# Mutating a minibinder against an EthD domain-containing protein

The target is an EthD domain-containing protein from Nectriaceae.

Target sequence: MPYHVLMLGYRKPTLSPEEFYTHYENIHIPLVKSLAGASFPMLHTRRYIQRFGAKERGDNFPALLLSGSQQDFDYDVIIELSFESEAAFYKFGNIMAEPDVQAIVAGDCDKFMDQVRSKAAVLSSIETTMVES

Starting binder sequence: SEEEIKESIADLLTQAFALIRKPGEDDDDDDFDKLKDFVEKFTENPQEIDTDELIKFIEILAKYIRKIAKERIRRLLRYLIRLIKAIIEKKKKQ

Modelled complex:
Amino acid sequence: MPYHVLMLGYRKPTLSPEEFYTHYENIHIPLVKSLAGASFPMLHTRRYIQRFGAKERGDNFPALLLSGSQQDFDYDVIIELSFESEAAFYKFGNIMAEPDVQAIVAGDCDKFMDQVRSKAAVLSSIETTMVES
Amino acid sequence: SEEEIKESIADLLTQAFALIRKPGEDDDDDDFDKLKDFVEKFTENPQEIDTDELIKFIEILAKYIRKIAKERIRRLLRYLIRLIKAIIEKKKKQ
């Protein structure tokens, strides 16, 4: 039975959304993949909230919203992990918790992620409808 | 930015090399000594390392990886080589 986790990630206040995206995609994800090896999730999706502004102007980078409030979308990224089983999820978690691995991953997270605000929940399912030709 | 990527590489190299050998262990391996010296230089001034130095470093590191028993450390070092190669390629296109 597949096992799915949703996480909400928050950028460090000193970073722009572009800096957050660049570090997460180019440094952090490949780093975690190299450390986890075969235990890396089958799916690791990052969905970034579009924000606007410029760091040079001291902007606070508000979200581009279609509805709702800035508080409703205070996170910067929606993360989805999928594992082939609950056991696979715990195997990945155990590797990430090993002292040497944890030190490396946490150290890298401190460069771009506001870890205290991070949230996670278990998803019951992931359902996708695609338009066919 | 390239500046941020180089800073990250320097930090990760320092942590990776701490996992290979503990401080105070016997160091009679010339390749390890060359790699250690480069990591220290890179960590001190990551923005001042030129492309030729990076190329020499990854050549020695790729050879040294074969001596490392832990698969996780080998994977981490191969990842770091890919990051350094990306920096080298970007500089050559400019």

All structures and outcomes here are computed predictions, untested by experiment.

## Asp11 to Gln

Problem: Does mutating the binder's Asp11 to Gln compromise binding?

Solution: It doesn't; it strengthens predicted binding. On binder helix 1, Asp11 forms a salt bridge with target Lys111. Gln still lies against that lysine and hydrogen-bonds to it, suggesting that a neutral polar partner suffices. Although binder Ser8 loses contact with target Ile27, this mutant becomes the working design.

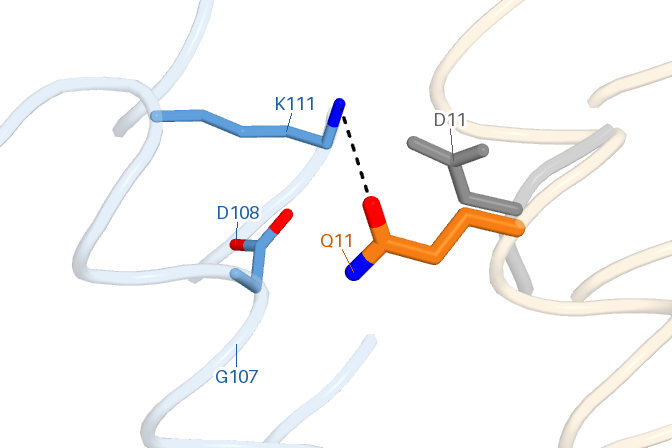
Asp11 to Gln, with the old side chain gray, the new one orange, and target Gly107, Asp108 and Lys111 blue. These views use one predicted model apiece and draw its polar contacts as dashes; a bond that most other predictions lack is treated as absent in the text.

## Leu76 to Asp

Problem: Choose one label for Leu76 to Asp: beneficial, detrimental, or neutral.

Solution: Severely detrimental, as modelled. Leu76, on binder helix 4, rests against target Leu35, whereas the mutant has no reliable placement. Burying a charge beside that leucine is probably costly.

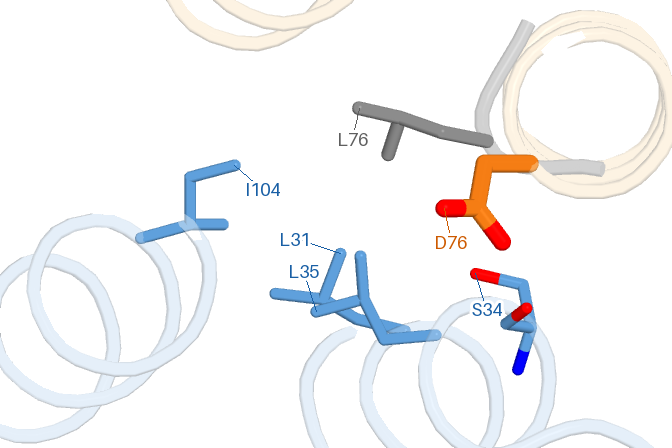
Leu76 to Asp, overlaid on the earlier pose, with target Leu31, Ser34, Leu35 and Ile104.

## Gln15 to Arg

Problem: Classify binding after Gln15 to Arg as increased, decreased, or unchanged.

Solution: Greatly decreased, in the prediction. Gln15 on helix 1 meets target Ile104; with Arg, the docking becomes uncertain. A longer, charged side chain may suit that nonpolar neighbor poorly.

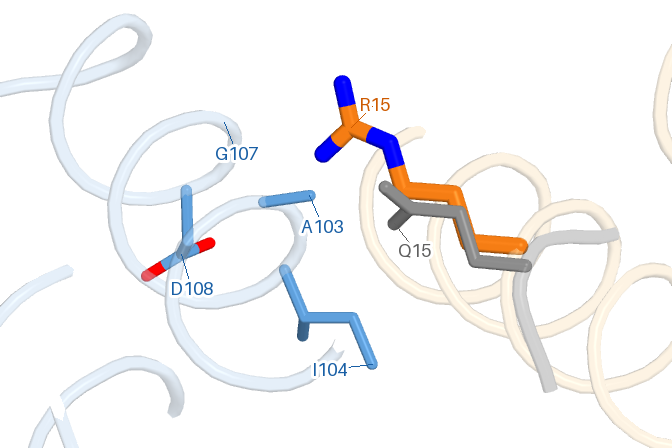
Gln15 to Arg, with target Ala103, Ile104, Gly107 and Asp108.

## Glu7 to Leu

Problem: What is your verdict on Glu7 to Leu: a help, a hindrance, or neither?

Solution: A major predicted hindrance. Glu7 on helix 1 only grazes target Lys111, and Leu makes no lasting contact. So small a contact change does not explain the drop.

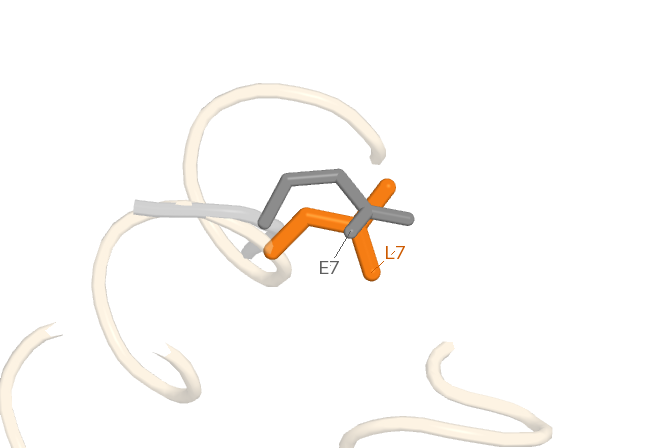
Glu7 to Leu, with no target residue near enough to draw.

## Leu76 to Val

Problem: Tell me if Leu76 to Val compromises binding.

Solution: Yes, predicted binding is badly compromised. Leu76 reaches target Leu35, but the Val mutant finds no convincing position. Val is also nonpolar, so length and shape appear to matter here.

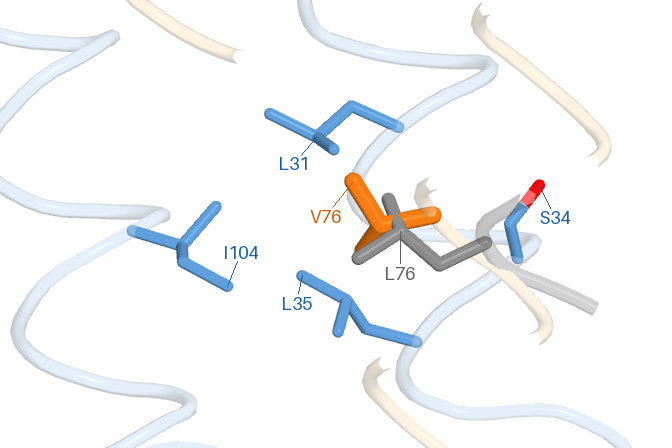
Leu76 to Val, with target Leu31, Ser34, Leu35 and Ile104.

## Leu83 to Glu

Problem: Is Leu83 to Glu beneficial, detrimental, or neutral?

Solution: Strongly detrimental, by prediction. Leu83 on helix 4 brushes target Asn26 and Ile27, and the mutant cannot be placed with confidence. Charge may be unwelcome near that isoleucine, though such light contacts explain little.

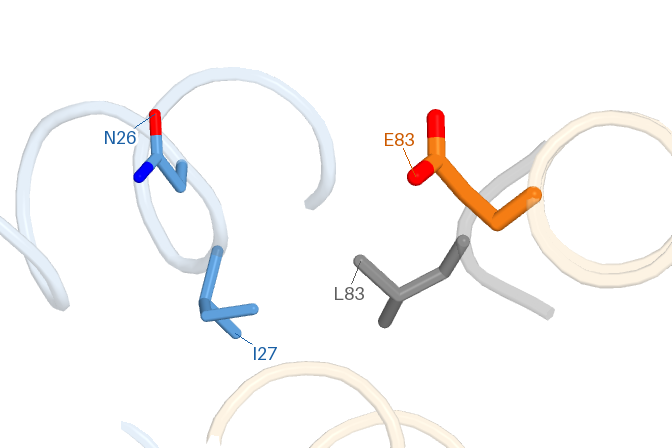
Leu83 to Glu, with target Asn26 and Ile27.

## Gln15 to Phe, Arg75 to Tyr and Tyr79 to Met

Problem: Is binding increased, decreased, or unchanged by Gln15 to Phe, Arg75 to Tyr and Tyr79 to Met together?

Solution: Predicted binding is sharply decreased. Beforehand, Gln15 touches target Ile104. On helix 4, Arg75 hydrogen-bonds to the target backbone at Ser34 and Leu35, and Tyr79 does so at Ile27. The mutant has no dependable pose, and no single mutation can be blamed.

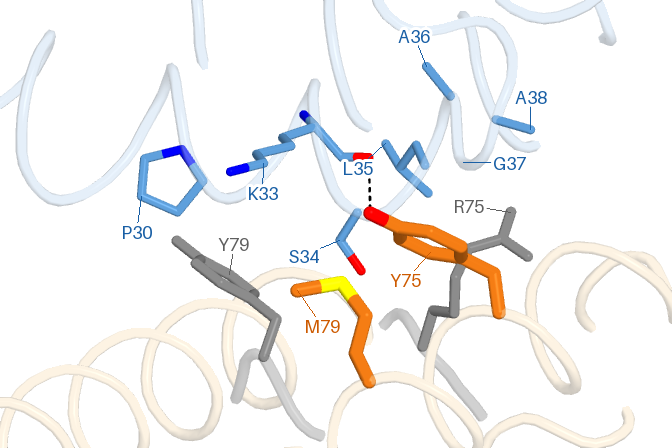
Arg75 to Tyr and Tyr79 to Met, with target residues including Pro30, Ser34 and Leu35.

## Glu4 to Ser, Arg72 to Gln and Leu83 to Ile

Problem: Are Glu4 to Ser, Arg72 to Gln and Leu83 to Ile jointly a help, a hindrance, or neither?

Solution: A large hindrance, as computed. Glu4 sits near target Glu19, and Leu83 skims target Asn26 and Ile27. Arg72 on helix 4 forms a salt bridge with target Glu98 and hydrogen-bonds to the backbone of target Leu35. Losing its charge could explain the mutant's uncertain docking, but that mutation is not isolated.

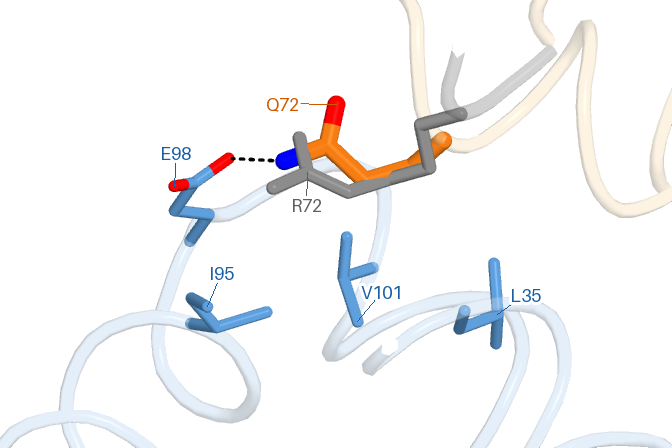
Arg72 to Gln, with target Leu35, Ile95, Glu98 and Val101.

## Glu4 to Met

Problem: Tell me if Glu4 to Met compromises binding.

Solution: It doesn't; modelled binding strengthens. Glu4 on helix 1 holds a negative charge near target Glu19, whereas Met nestles against target Leu15 and His23. Both reduced repulsion and new packing plausibly contribute. Met4 joins Gln11 in the working design.

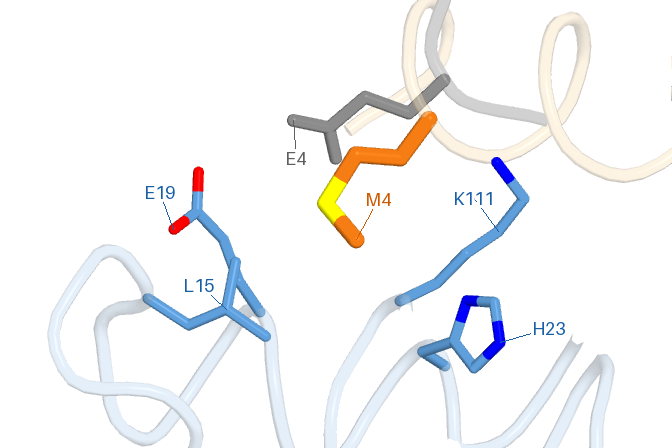
Glu4 to Met, with target Leu15, Glu19, His23 and Lys111.

## Leu12 to Phe, Arg72 to His and Tyr79 to Leu

Problem: Label the combination of Leu12 to Phe, Arg72 to His and Tyr79 to Leu: beneficial, detrimental, or neutral.

Solution: Highly detrimental, in the model. In the working design, Leu12 on helix 1 and Tyr79 both contact target Leu31, while Arg72 pairs with target Glu98. The mutant lacks a trustworthy pose. Crowding or a lost salt bridge might be responsible, but the effects cannot be separated.

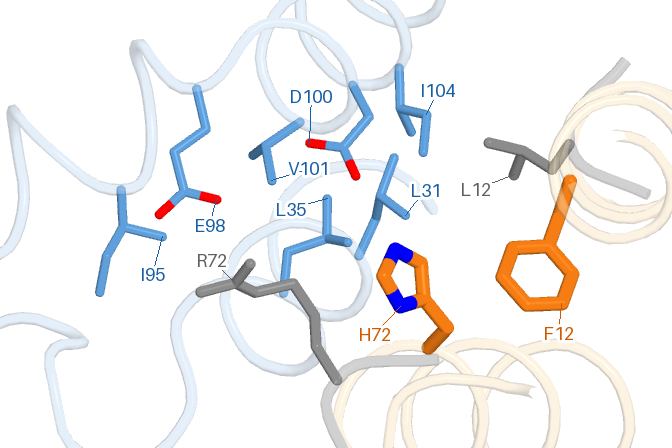
Arg72 to His and Leu12 to Phe, overlaid on the earlier pose, with target residues including Leu31, Leu35 and Glu98.

## Leu19 to Ile

Problem: Classify binding after Leu19 to Ile as increased, decreased, or unchanged.

Solution: Greatly decreased, as predicted. Either helix 1 side chain lies against target Asp100, but binder Arg72, Leu76 and Tyr79 lose their packing with target Val101, Leu35 and Ser34, respectively. Branching near the backbone may shift how the whole binder sits.

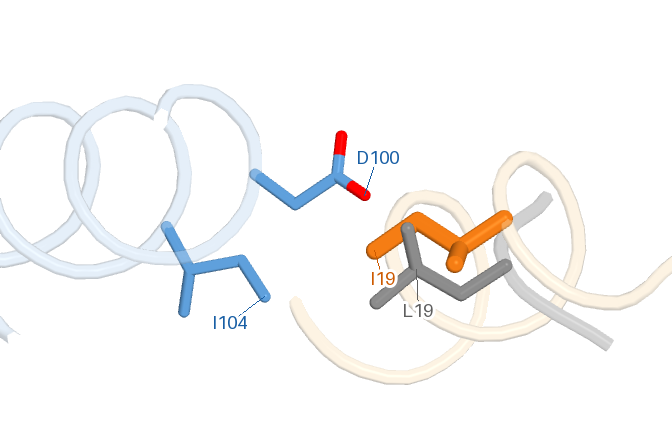
Leu19 to Ile, with target Asp100 and Ile104.

## Leu76 to Phe

Problem: Could you give your verdict on Leu76 to Phe: a help, a hindrance, or neither?

Solution: A serious hindrance to predicted binding. Phe keeps Leu's contact with target Leu35 and adds target Leu31 and Ile104, while binder Arg72 gains target Ile95. These gains do not explain the result; more contact need not mean a better fit.

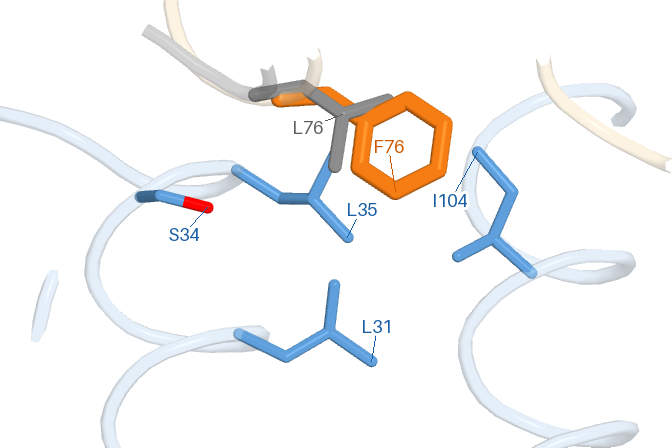
Leu76 to Phe, with target Leu31, Ser34, Leu35 and Ile104.

## Glu7 to Phe

Problem: Does Glu7 to Phe compromise binding?

Solution: Yes, severely, the model predicts. Glu7 scarcely reaches target Lys111, yet Phe leaves the binder's placement unresolved. Since Leu also fares badly, this position may disfavor large nonpolar side chains.

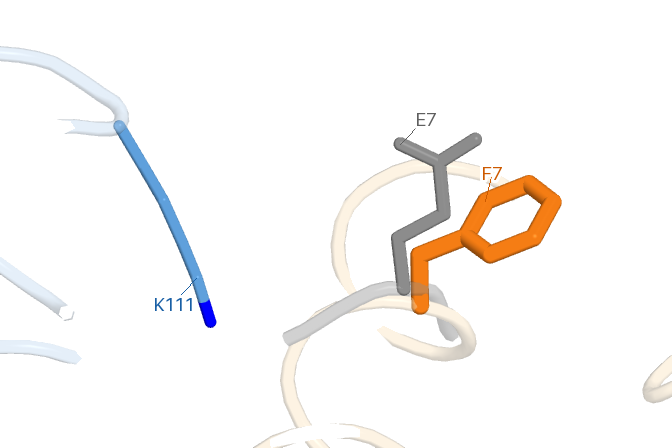
Glu7 to Phe, with target Lys111.

## Gln11 to Leu

Problem: Choose one label for Gln11 to Leu: beneficial, detrimental, or neutral.

Solution: Detrimental to expected binding. In the working design, Gln11 hydrogen-bonds to target Lys111 and the backbone of target Gly107. Leu keeps only the packing against the lysine, suggesting that a polar tip is useful here.

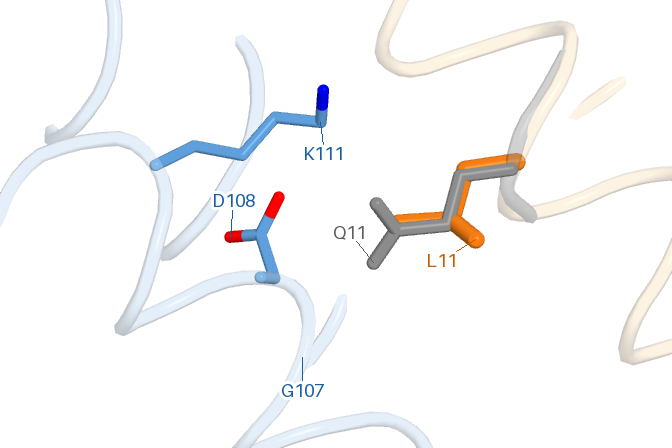
Gln11 to Leu, with target Gly107, Asp108 and Lys111.

## Ser8 to Asp

Problem: Is binding increased, decreased, or unchanged by Ser8 to Asp?

Solution: Decreased, as modelled. Ser8 on helix 1 touches target Lys111. Asp adds a salt bridge to it and a hydrogen bond to target His23, but binder Ile5 loses contact with target Ile27. The new bonds may not repay the lost packing and the cost of stripping water from Asp.

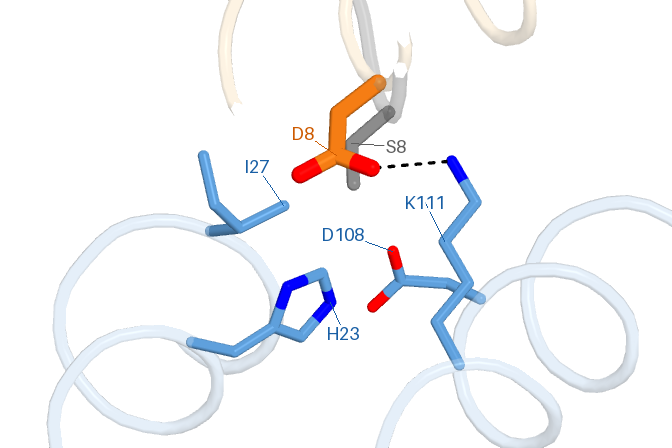
Ser8 to Asp, with target His23, Ile27, Asp108 and Lys111.

## Ile5 to Leu, Gln11 to Asp and Tyr79 to Leu

Problem: Are Ile5 to Leu, Gln11 to Asp and Tyr79 to Leu together a help, a hindrance, or neither?

Solution: A help, by prediction. Leu5 on helix 1 keeps the contact with target Ile27, and Asp11 restores the original salt bridge to target Lys111. Leu79 still covers target Pro30 and Leu31, giving up Tyr's contact with target Ser34 and its backbone hydrogen bond to target Ile27.

Elsewhere, binder Ser8 gains packing against target Ile27 as binder Leu83 loses it, and binder Leu76 leaves target Leu35. These exchanges single out no cause. All three mutations enter the working design.

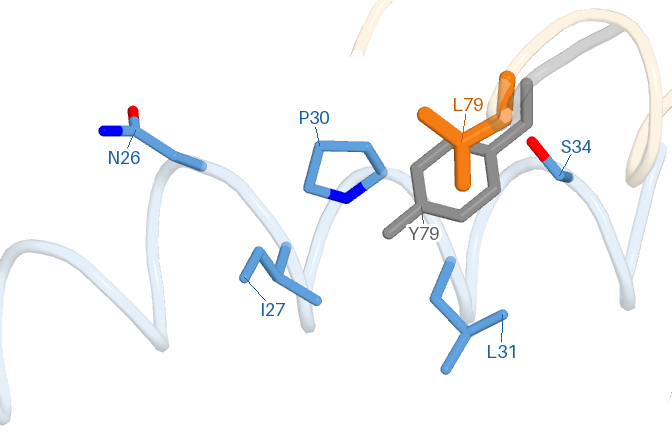
Tyr79 to Leu, with target Asn26, Ile27, Pro30, Leu31 and Ser34.

## Glu7 to Ser

Problem: Tell me if Glu7 to Ser compromises binding.

Solution: No, predicted binding is about the same. Ser replaces a glancing contact with target Lys111 by a hydrogen bond, so polarity may matter more than charge here. The working design keeps Glu7.

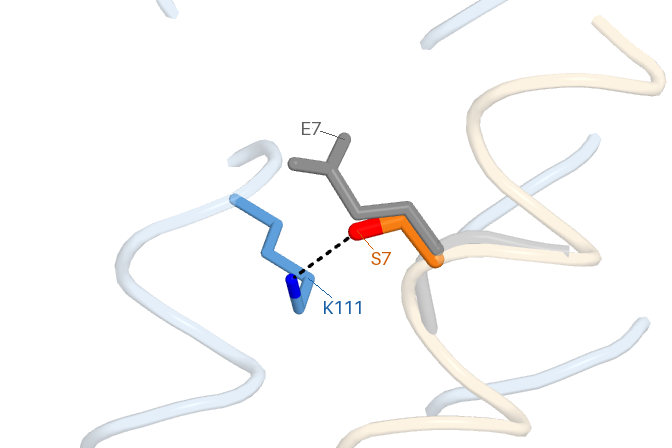
Glu7 to Ser, with target Lys111.

## Met4 to Ser, Gln15 to Glu and Leu76 to Arg

Problem: Is combining Met4 to Ser, Gln15 to Glu and Leu76 to Arg beneficial, detrimental, or neutral?

Solution: Very detrimental, as computed. Met4 now rests against target Leu15, His23, Lys111 and Phe112, Gln15 meets target Ile104, and Leu76 grazes target Leu31, Ser34 and Ile104. The mutant has no credible docking. Lost packing and new charges near nonpolar surface are plausible causes, though none is isolated.

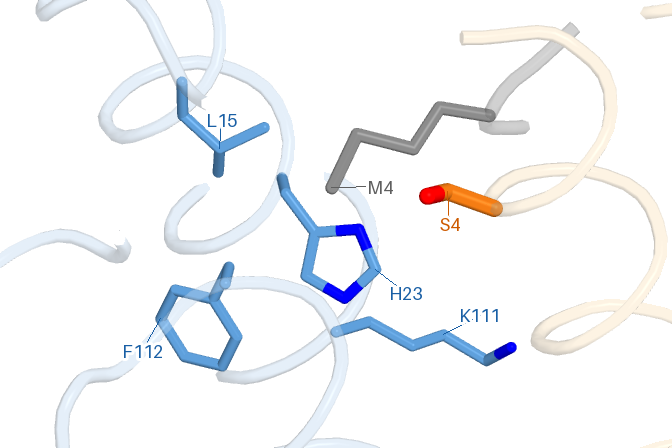
Met4 to Ser, overlaid on the earlier pose, with target Leu15, His23, Lys111 and Phe112.

## What this target wants from a binder

The best design carries Glu4 to Met, Ile5 to Leu and Tyr79 to Leu, with position 11 back at Asp. Its predicted binding is far better than the starting design's, and its interface is modelled confidently.

Final sequence: SEEMLKESIADLLTQAFALIRKPGEDDDDDDFDKLKDFVEKFTENPQEIDTDELIKFIEILAKYIRKIAKERIRRLLRLLIRLIKAIIEKKKKQ

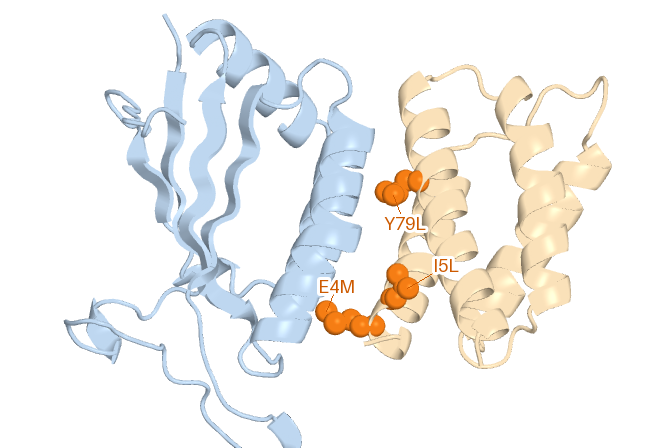
The final complex, with the target pale blue, the binder pale orange, and side chains that differ from the start as orange spheres.

On binder helix 1, the predictions favor Met4 against target Leu15, His23 and Phe112, and polar Asp or Gln at position 11 beside target Lys111. They also favor keeping position 7 polar, Ser8 small, Gln15 against target Ile104 and Leu19 against target Asp100. Binder Leu5 and Leu12 cover target Ile27 and Leu31, though neither position is varied alone.

On helix 4, the favored design has Arg72 paired with target Glu98, Arg75 bonded to the target backbone at Ser34 and Leu35, and Leu79 over target Pro30 and Leu31. These positions, too, are varied only in combination. Binder Leu76 outperforms every replacement tried, despite its light final contacts.

Within the binder, the predictions argue against acidic residues at positions 4, 8, 76 and 83, large nonpolar ones at 7 and 11, Arg at 15, and even the modest swaps to Ile at 19 and Val at 76.